Client: The target is an Hpt domain-containing protein from a Flavobacteriales bacterium: MDNAFQQGPVMPVTDLSYLNDLSGGDPAFVVEMIDLFNDKIPEYLQQLENHMLKQDWQEVKALAHTIKPNIDYMGIDNLKEVVRRIEKLAGEETETEEIPALLSKMKEVCSEAIQELRVEADKLR

The starting nanobody, numbered sequentially rather than by an antibody scheme, is: QVQLVESGGGLVQAGGSLRLSCAASGYDGDSEDDGWYRQAPGKERELVAGIIISWDRTYYADSVKGRFTISRDNAKNTVYLQMNSLKPEDTAVYYCAAGGEDGPFPRYWGQGTQVTVSS

Predicted structure:
């Protein structure tokens, strides 16, 4: 029973206004950036999870650092603090028991983002 | 405090080449994205080329693809724009730009360097 009480419209998790402002609304550029995001993010998240399970915290930090601009490009504001928190905790190797929940949130929101971005890219093609 | 300084602009005949440089200082090491923009008289500033280091990816406006190349020398903290086969419509002030800690897209801008391509 996972959404029986949901009543409002689903709010998008992505915001392409940043890419549109940068590119002057060039649809080819926006589509290219979306395709890059959708191609790379699942790989990065899988690697991050694998390193987390091995407690390779410096590698977790490095992957969070790599993911960070991807989150920012696509305007995924829900994850700005999440990805930066993972980077900080992993880099300091402190409170790392928080990282699994943060990664779970990142995977959930990125899955939604990828679906939204496919729809947007199809409109622009 | 991040400072960007462009150089390499000038007057060149159509068909010629120029290489623009953008020397950066004051980075805290977090921004890896760089770009070149241009603004012709009476027009809006437009993206020319960009580089995303973390993705090992470059992008170019359609009007310059195949003629312009962006590159970076990390040891010198300098971004270049090699402009070949220049046309009068490339005449503009060229600006380099860099992202900051809060996002990958432009937070810092250089003062600009004039490129004039004569027919």
């Amino acid at each position: 029973m996972d959404n029986a009480f949901q009543q409002g419209p689903v709010m998008p998790v992505t915001d392409l206004s940043y890419l549109n402002d940068l590119s002057g609304g060039d649809p080819a550029f926006v589509v290219e950036m979306i395709d890059l995001f959708n191609d790379k993010i699942p790989e990065y998240l899988q690697q991050l999870e694998n390193h987390m399970l091995k407690q390779d915290w410096q590698e977790v930090k490095a992957l969070a650092h790599t993911i960070k601009p991807n989150i920012d490009y696509m305007g995924i504001d829900n994850l700005k603090e999440v990805v930066r928190r993972i980077e900080k905790l992993a880099g300091e190797e402190t409170e790392t028991e928080e990282i699994p929940a943060l990664l779970s949130k990142m995977k959930e929101v990125c899955s939604e983002a990828i679906q939204e971005l496919r729809v947007e890219a199809d409109k622009l093609r | 405090q991040v400072q960007l300084v462009e150089s390499g602009g000038g007057l060149v005949q159509a068909g010629g080449s120029l290489r623009l440089s953008c020397a950066a200082s004051g980075y805290d090491g977090d921004s890896e994205d760089d770009g070149w923009y241009r603004q012709a008289p009476g027009k809006e500033r437009e993206l020319v080329a960009g580089i995303i280091i973390s993705w090992d990816r470059t992008y170019y406006a359609d009007s310059v693809k195949g003629r312009f190349t962006i590159s970076r020398d990390n040891a010198k903290n300098t971004v270049y724009l090699q402009m070949n086969s220049l046309k009068p419509e490339d005449t503009a002030v060229y600006y380099c730009a860099a992202g900051g800690e809060d996002g990958p897209f432009p937070r810092y801008w250089g003062q600009g360097t004039q490129v004039t391509v004569s027919s």

How does it sit?

Consultant: Every structure and binding effect here, however plausible, is a prediction rather than a measurement. The binder lies across a mostly helical face. Its CDR2 covers target F29, M33, L36 and N70, its CDR3 meets target Y18, and all three CDRs reach target Y73. Framework Y37 touches target L22.

Client: What about P104W+F105I in CDR3?

Consultant: P104 rests against target Y18, D72 and Y73, while F105 touches Y18 and hydrogen-bonds to it through the backbone. The variant is computed to be unfavorable. No reliable placement emerges; perhaps tryptophan crowds the site or the loop needs proline's rigidity.

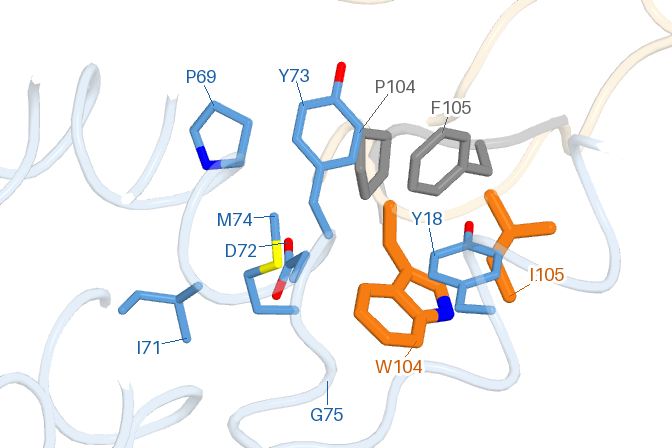
P104W+F105I laid onto the earlier pose near target Y18, D72 and Y73, with old side chains gray, new ones orange and target residues blue. Here and below, any dashes link polar atoms that lie close in one sampled model; some don't hold up in repeat predictions, and the text doesn't count them.

Client: And S54R+Y59V+G103V+F105Y?

Consultant: In CDR2, S54 grazes target Y44 and P69, and Y59 contacts target F29. G103 brushes target D72, and F105 meets target Y18. This set is computed to be unfavorable. Its position is uncertain, so no single swap can be blamed.

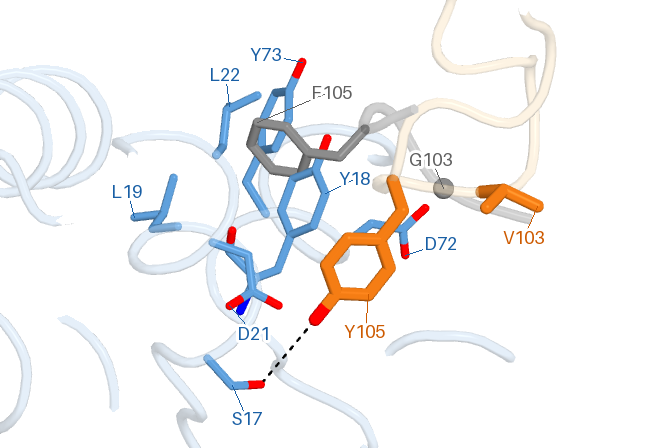
F105Y and G103V near target Y18, L22 and D72.

Client: How does D33Y+I52L fare?

Consultant: D33 in CDR1 hydrogen-bonds to target Y73, and I52 in CDR2 touches target M33 and Y73. The effect is computed to be neutral, so the incumbent stays. L52 keeps those partners, while Y33 trades the bond for contact with target L22, possibly an even exchange.

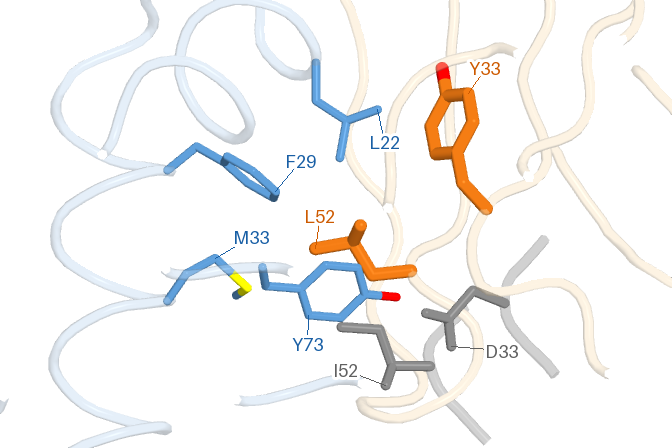
I52L and D33Y beside target L22, M33 and Y73.

Client: What of S54E+W55I+P104K+F105Y?

Consultant: Besides the S54, P104 and F105 contacts already described, this involves W55, which covers target M33, L36, F37, N70 and Y73 and hydrogen-bonds to N70. The combination is computed to be unfavorable. It has no dependable binding mode, and losing that broad ring may contribute.

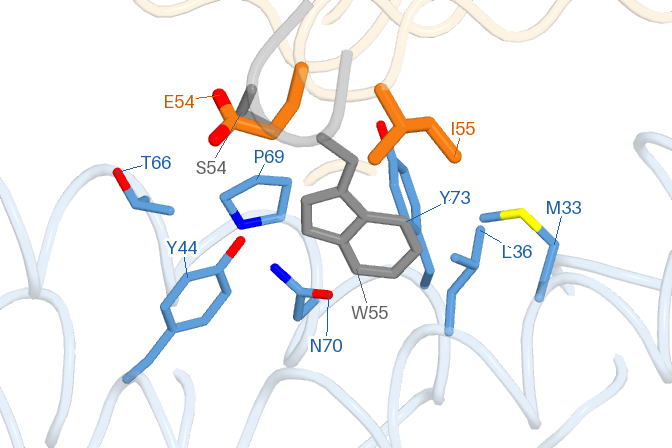
W55I and S54E near target M33, L36, P69 and N70.

Client: Suppose we take D33E+P104N.

Consultant: D33 bonds to target Y73, and P104 lies against Y73, Y18 and D72. Together the swaps are computed to be unfavorable. The pose is unresolved, leaving the cause open.

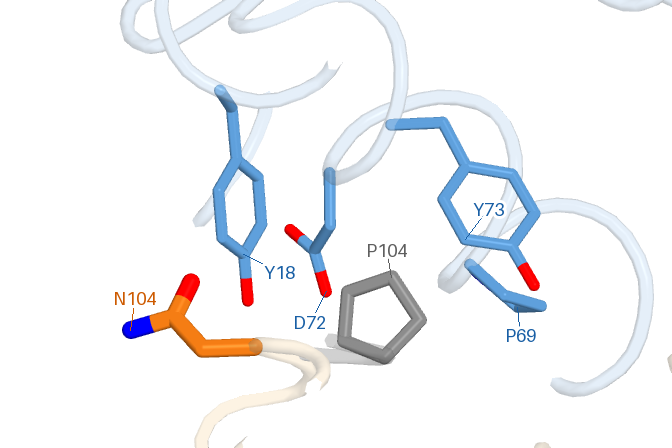
P104N laid onto the earlier pose by target Y18, D72 and Y73.

Client: And D33E+S54I?

Consultant: D33 has its bond to target Y73, while S54 only skims target Y44 and P69. This pair is computed to be strongly favorable and becomes the incumbent. E33 hydrogen-bonds to both target Y18 and Y73, and I54 settles against target P69 and N70. Binder E32 also gains a backbone bond to Y73, though it nears the like-charged target D72. Glutamate's reach and isoleucine's nonpolar surface could both help.

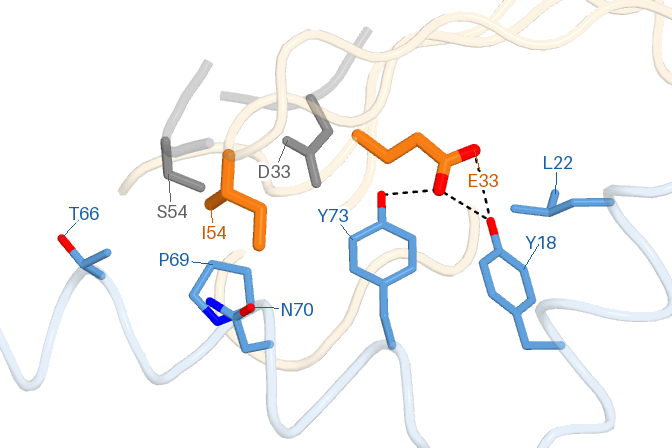
D33E and S54I with target Y18, P69, N70 and Y73.

Client: From there, I52L+F105L?

Consultant: I52 now touches target Y73, and F105 target Y18. The change is computed to be unfavorable. Both leucines keep those partners, but I54 loses target N70. Since I52L appeared in a neutral variant, losing the ring at 105 is the likelier cause.

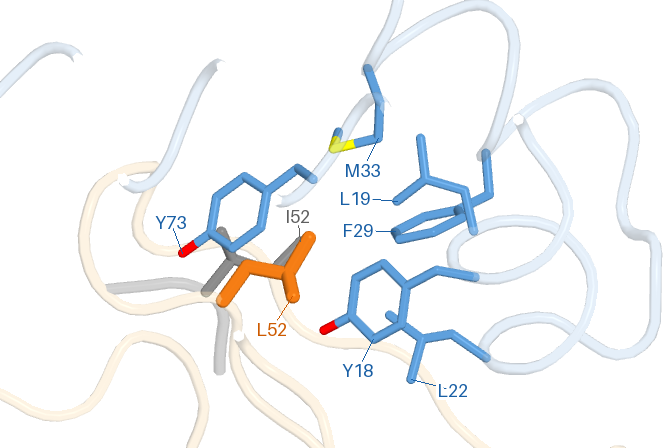
I52L near target F29, M33 and Y73.

Client: How about P104Y+F105I?

Consultant: P104 contacts target Y18 and Y73, with a backbone bond to Y18, and F105 leans on Y18 too. These swaps are computed to be unfavorable. Y104 meets Y18 and D72 but not Y73, and the backbone bond passes to I105. Binder E32 and E101 lose backbone bonds to target Y73 and R84, respectively, suggesting disturbed loops.

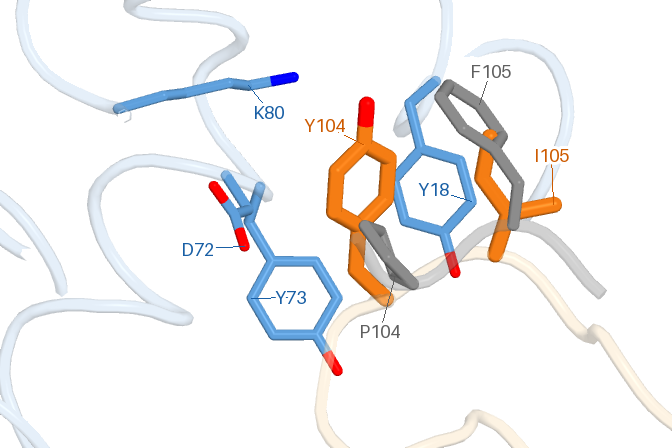
P104Y and F105I beside target Y18, D72 and Y73.

Client: What happens with W55Y+R57V in CDR2?

Consultant: W55 spans target M33, L36, N70 and Y73; R57 touches M33 and forms a salt bridge with target E32. The result is computed to be highly favorable, and both swaps are carried forward. Y55 keeps M33 and L36, reaches target K40 and hydrogen-bonds to N70. V57 nestles against target F29, E32 and M33, and I52 regains M33. Closer nonpolar packing plausibly outweighs an exposed salt bridge.

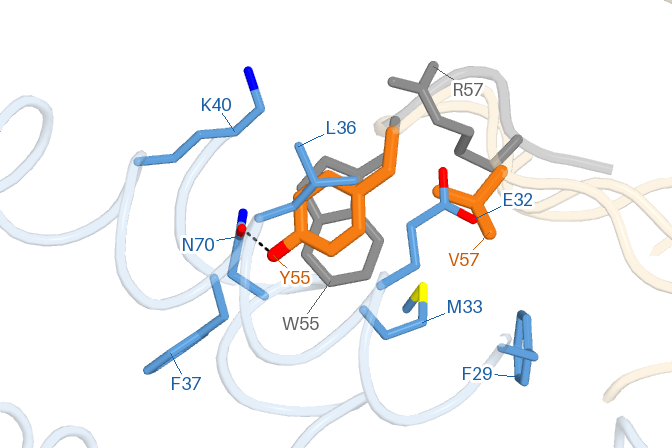
W55Y and R57V among target F29, E32, M33, L36 and N70.

Client: And E33I+I52S+I54V+Y55R?

Consultant: E33 bonds to target Y18 and Y73, and I52 touches target F29, M33 and Y73. I54 meets target P69, N70 and Y73, and Y55 covers the patch around M33 and N70. This variant is computed to be very unfavorable. No settled pose appears, probably because it removes hydrogen bonds while putting polar groups against a greasy surface.

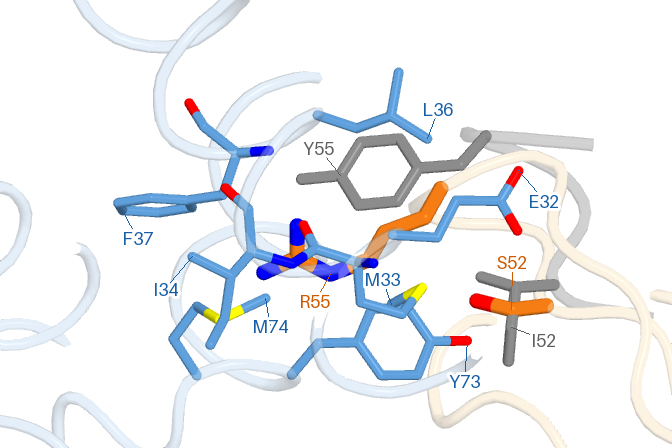
Y55R and I52S laid onto the earlier pose near target M33, L36 and Y73.

Client: What about I52V+Y55F+E101F+P104G?

Consultant: I52 and Y55 sit as just described. In CDR3, E101 forms a salt bridge with target K68 but lies near the like-charged target E87, and P104 now has no lasting contact. The set is computed to be favorable, making it the incumbent. The binder shifts: V52 touches target F29 and Y73, F55 target M33, P69, N70 and Y73, and F101 target Y18, D72 and Y73. G104 stays free, and Y59 gains target D26. F101 meets the partners P104 originally had, which may make proline dispensable, but no swap is isolated.

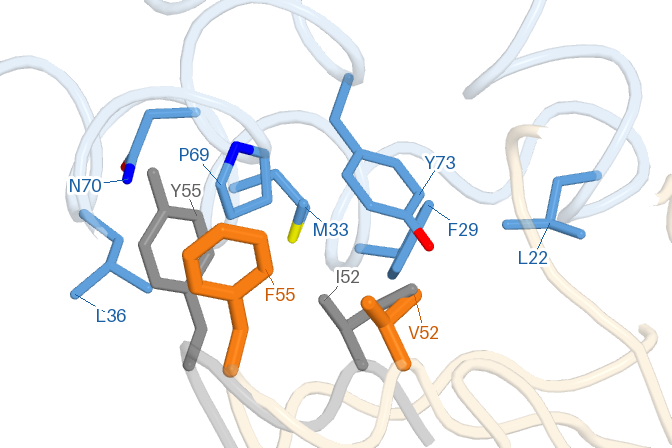
Y55F and I52V near target F29, M33, N70 and Y73.

Client: Then V57F+F101Y?

Consultant: V57 sits against target F29, E32 and M33, and F101 against target Y18, D72 and Y73. The pairing is computed to be markedly unfavorable. It cannot be placed with confidence; a rigid ring may not fit where valine does.

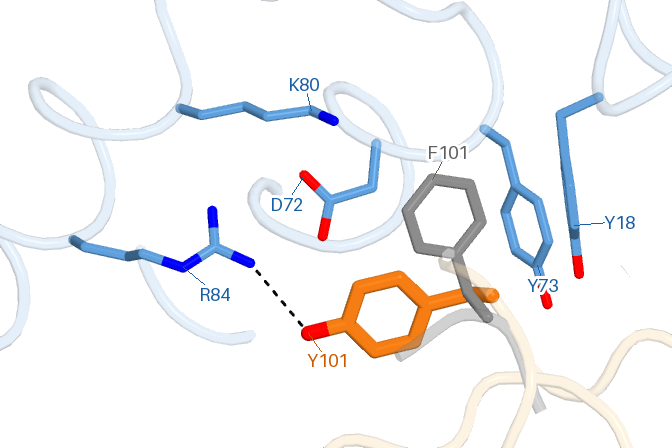
F101Y near target Y18, D72 and Y73.

Client: And F55W+V57L+T58I+Y59M, all in CDR2?

Consultant: F55 and V57 share target M33, T58 brushes target F29, and Y59 covers target L22, S23, D26 and F29. This too is computed to be strongly unfavorable, with no trustworthy pose. Added bulk at 55 and 57, or losing the ring at 59, could be responsible.

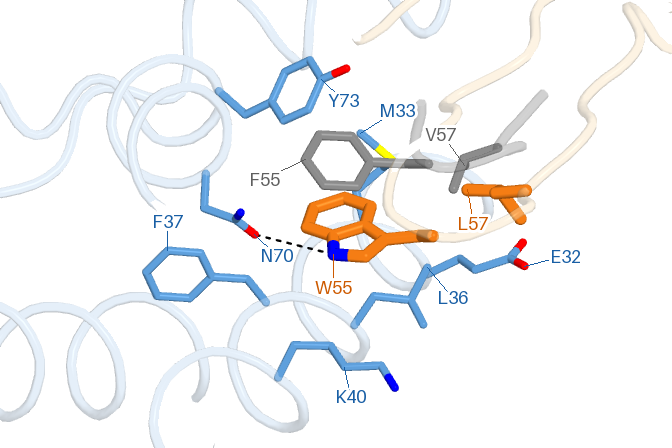
F55W and V57L by target E32, M33, L36 and N70.

Client: How does E32A+F55Y do?

Consultant: Binder E32 only grazes target Y73, while F55 contacts target M33, P69, N70 and Y73. The variant is computed to be unfavorable. A32 remains peripheral, and Y55 gains target L36 and a bond to N70 but leaves P69 and Y73. That may be a poor trade in this pose, though alanine could contribute.

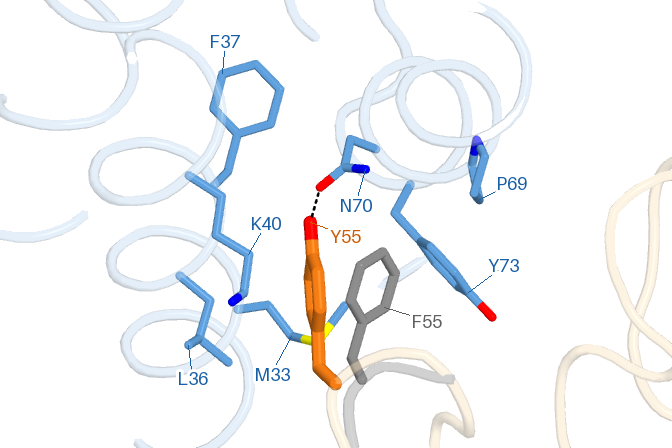
F55Y among target M33, L36, P69, N70 and Y73.

Client: What of V52I+I54L?

Consultant: V52 touches target F29 and Y73, and I54 now just skims target P69. The outcome is computed to be essentially unchanged, so neither is kept. I52 adds target L22 and M33, and L54 meets P69, while E33 loses L22. Both sites seem tolerant of similar aliphatic residues.

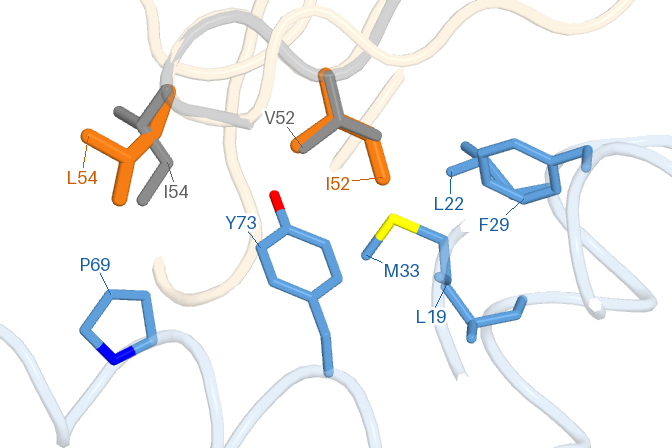
V52I and I54L near target L22, F29, M33 and P69.

Client: And G100L+F101Y?

Consultant: G100 lightly touches target Y18, and F101 lies against Y18, D72 and Y73. These swaps are computed to be unfavorable. Both new residues make backbone bonds to Y18, and Y101 keeps the ring's partners while bonding to D72's backbone. However, F105 loses target L22. The extra bonds may not repay the loss of glycine's flexibility, but the contacts leave this unexplained.

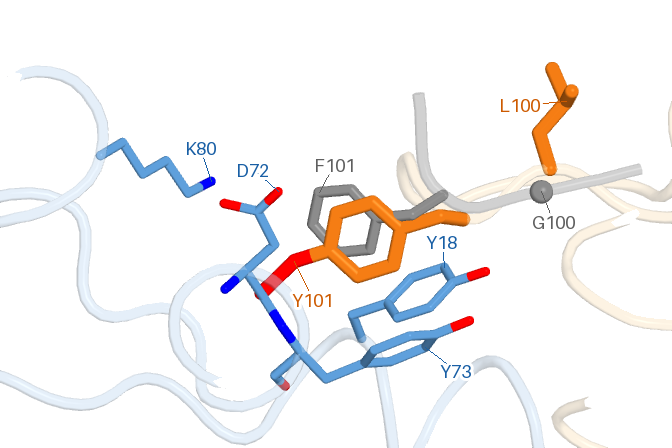
F101Y and G100L beside target Y18, D72 and Y73.

Client: What about Y59F+F101H?

Consultant: Y59 covers target L22, S23, D26 and F29, and F101 the Y18, D72 and Y73 patch. The change is computed to be about neutral, and the incumbent stands. F59 keeps every partner, suggesting the hydroxyl matters little. H101 has no persistent contact, but binder D102 no longer sits near target D72, so less repulsion may compensate.

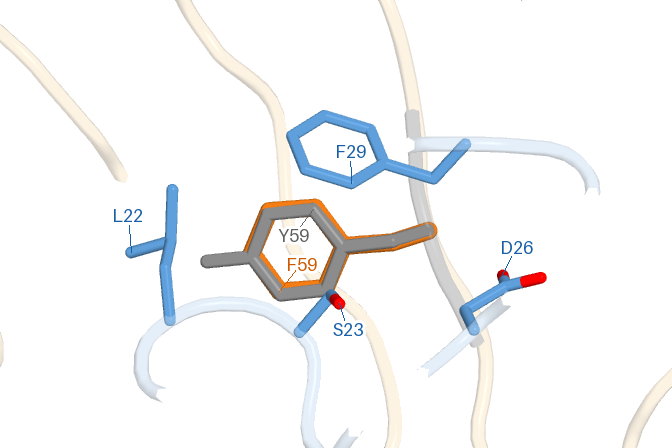
Y59F against target L22, S23, D26 and F29.

Client: Which design is best overall?

Consultant: The one carrying D33E+I52V+S54I+W55F+R57V+E101F+P104G, computed to be far more favorable than the start, with a confidently predicted interface: QVQLVESGGGLVQAGGSLRLSCAASGYDGDSEEDGWYRQAPGKERELVAGIVIIFDVTYYADSVKGRFTISRDNAKNTVYLQMNSLKPEDTAVYYCAAGGFDGGFPRYWGQGTQVTVSS

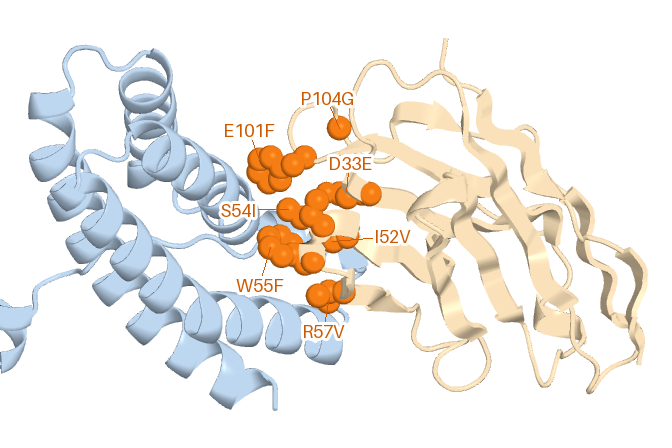
The final complex, with the target pale blue, the binder pale orange and side chains changed from the start as orange spheres.

Client: So what does this target want?

Consultant: The predictions favor glutamate at binder 33, bonding to target Y18 and Y73, and a largely nonpolar CDR2 over target F29, M33 and Y73. That means valine or isoleucine at 52, an aliphatic residue at 54, phenylalanine at 55, compact valine at 57 and an aromatic ring at 59. In CDR3 they favor phenylalanine at 105, against target L22, and at 101, where histidine may also serve. At the rim, binder Y60's backbone and K65's charge engage target D26.

They argue against polar or charged swaps at 52 and 55, bulky rings at 57 and 104, and tyrosine at 101, although each was seen only alongside other swaps. An extra hydrogen bond does not guarantee better predicted binding, especially when nonpolar contacts are lost.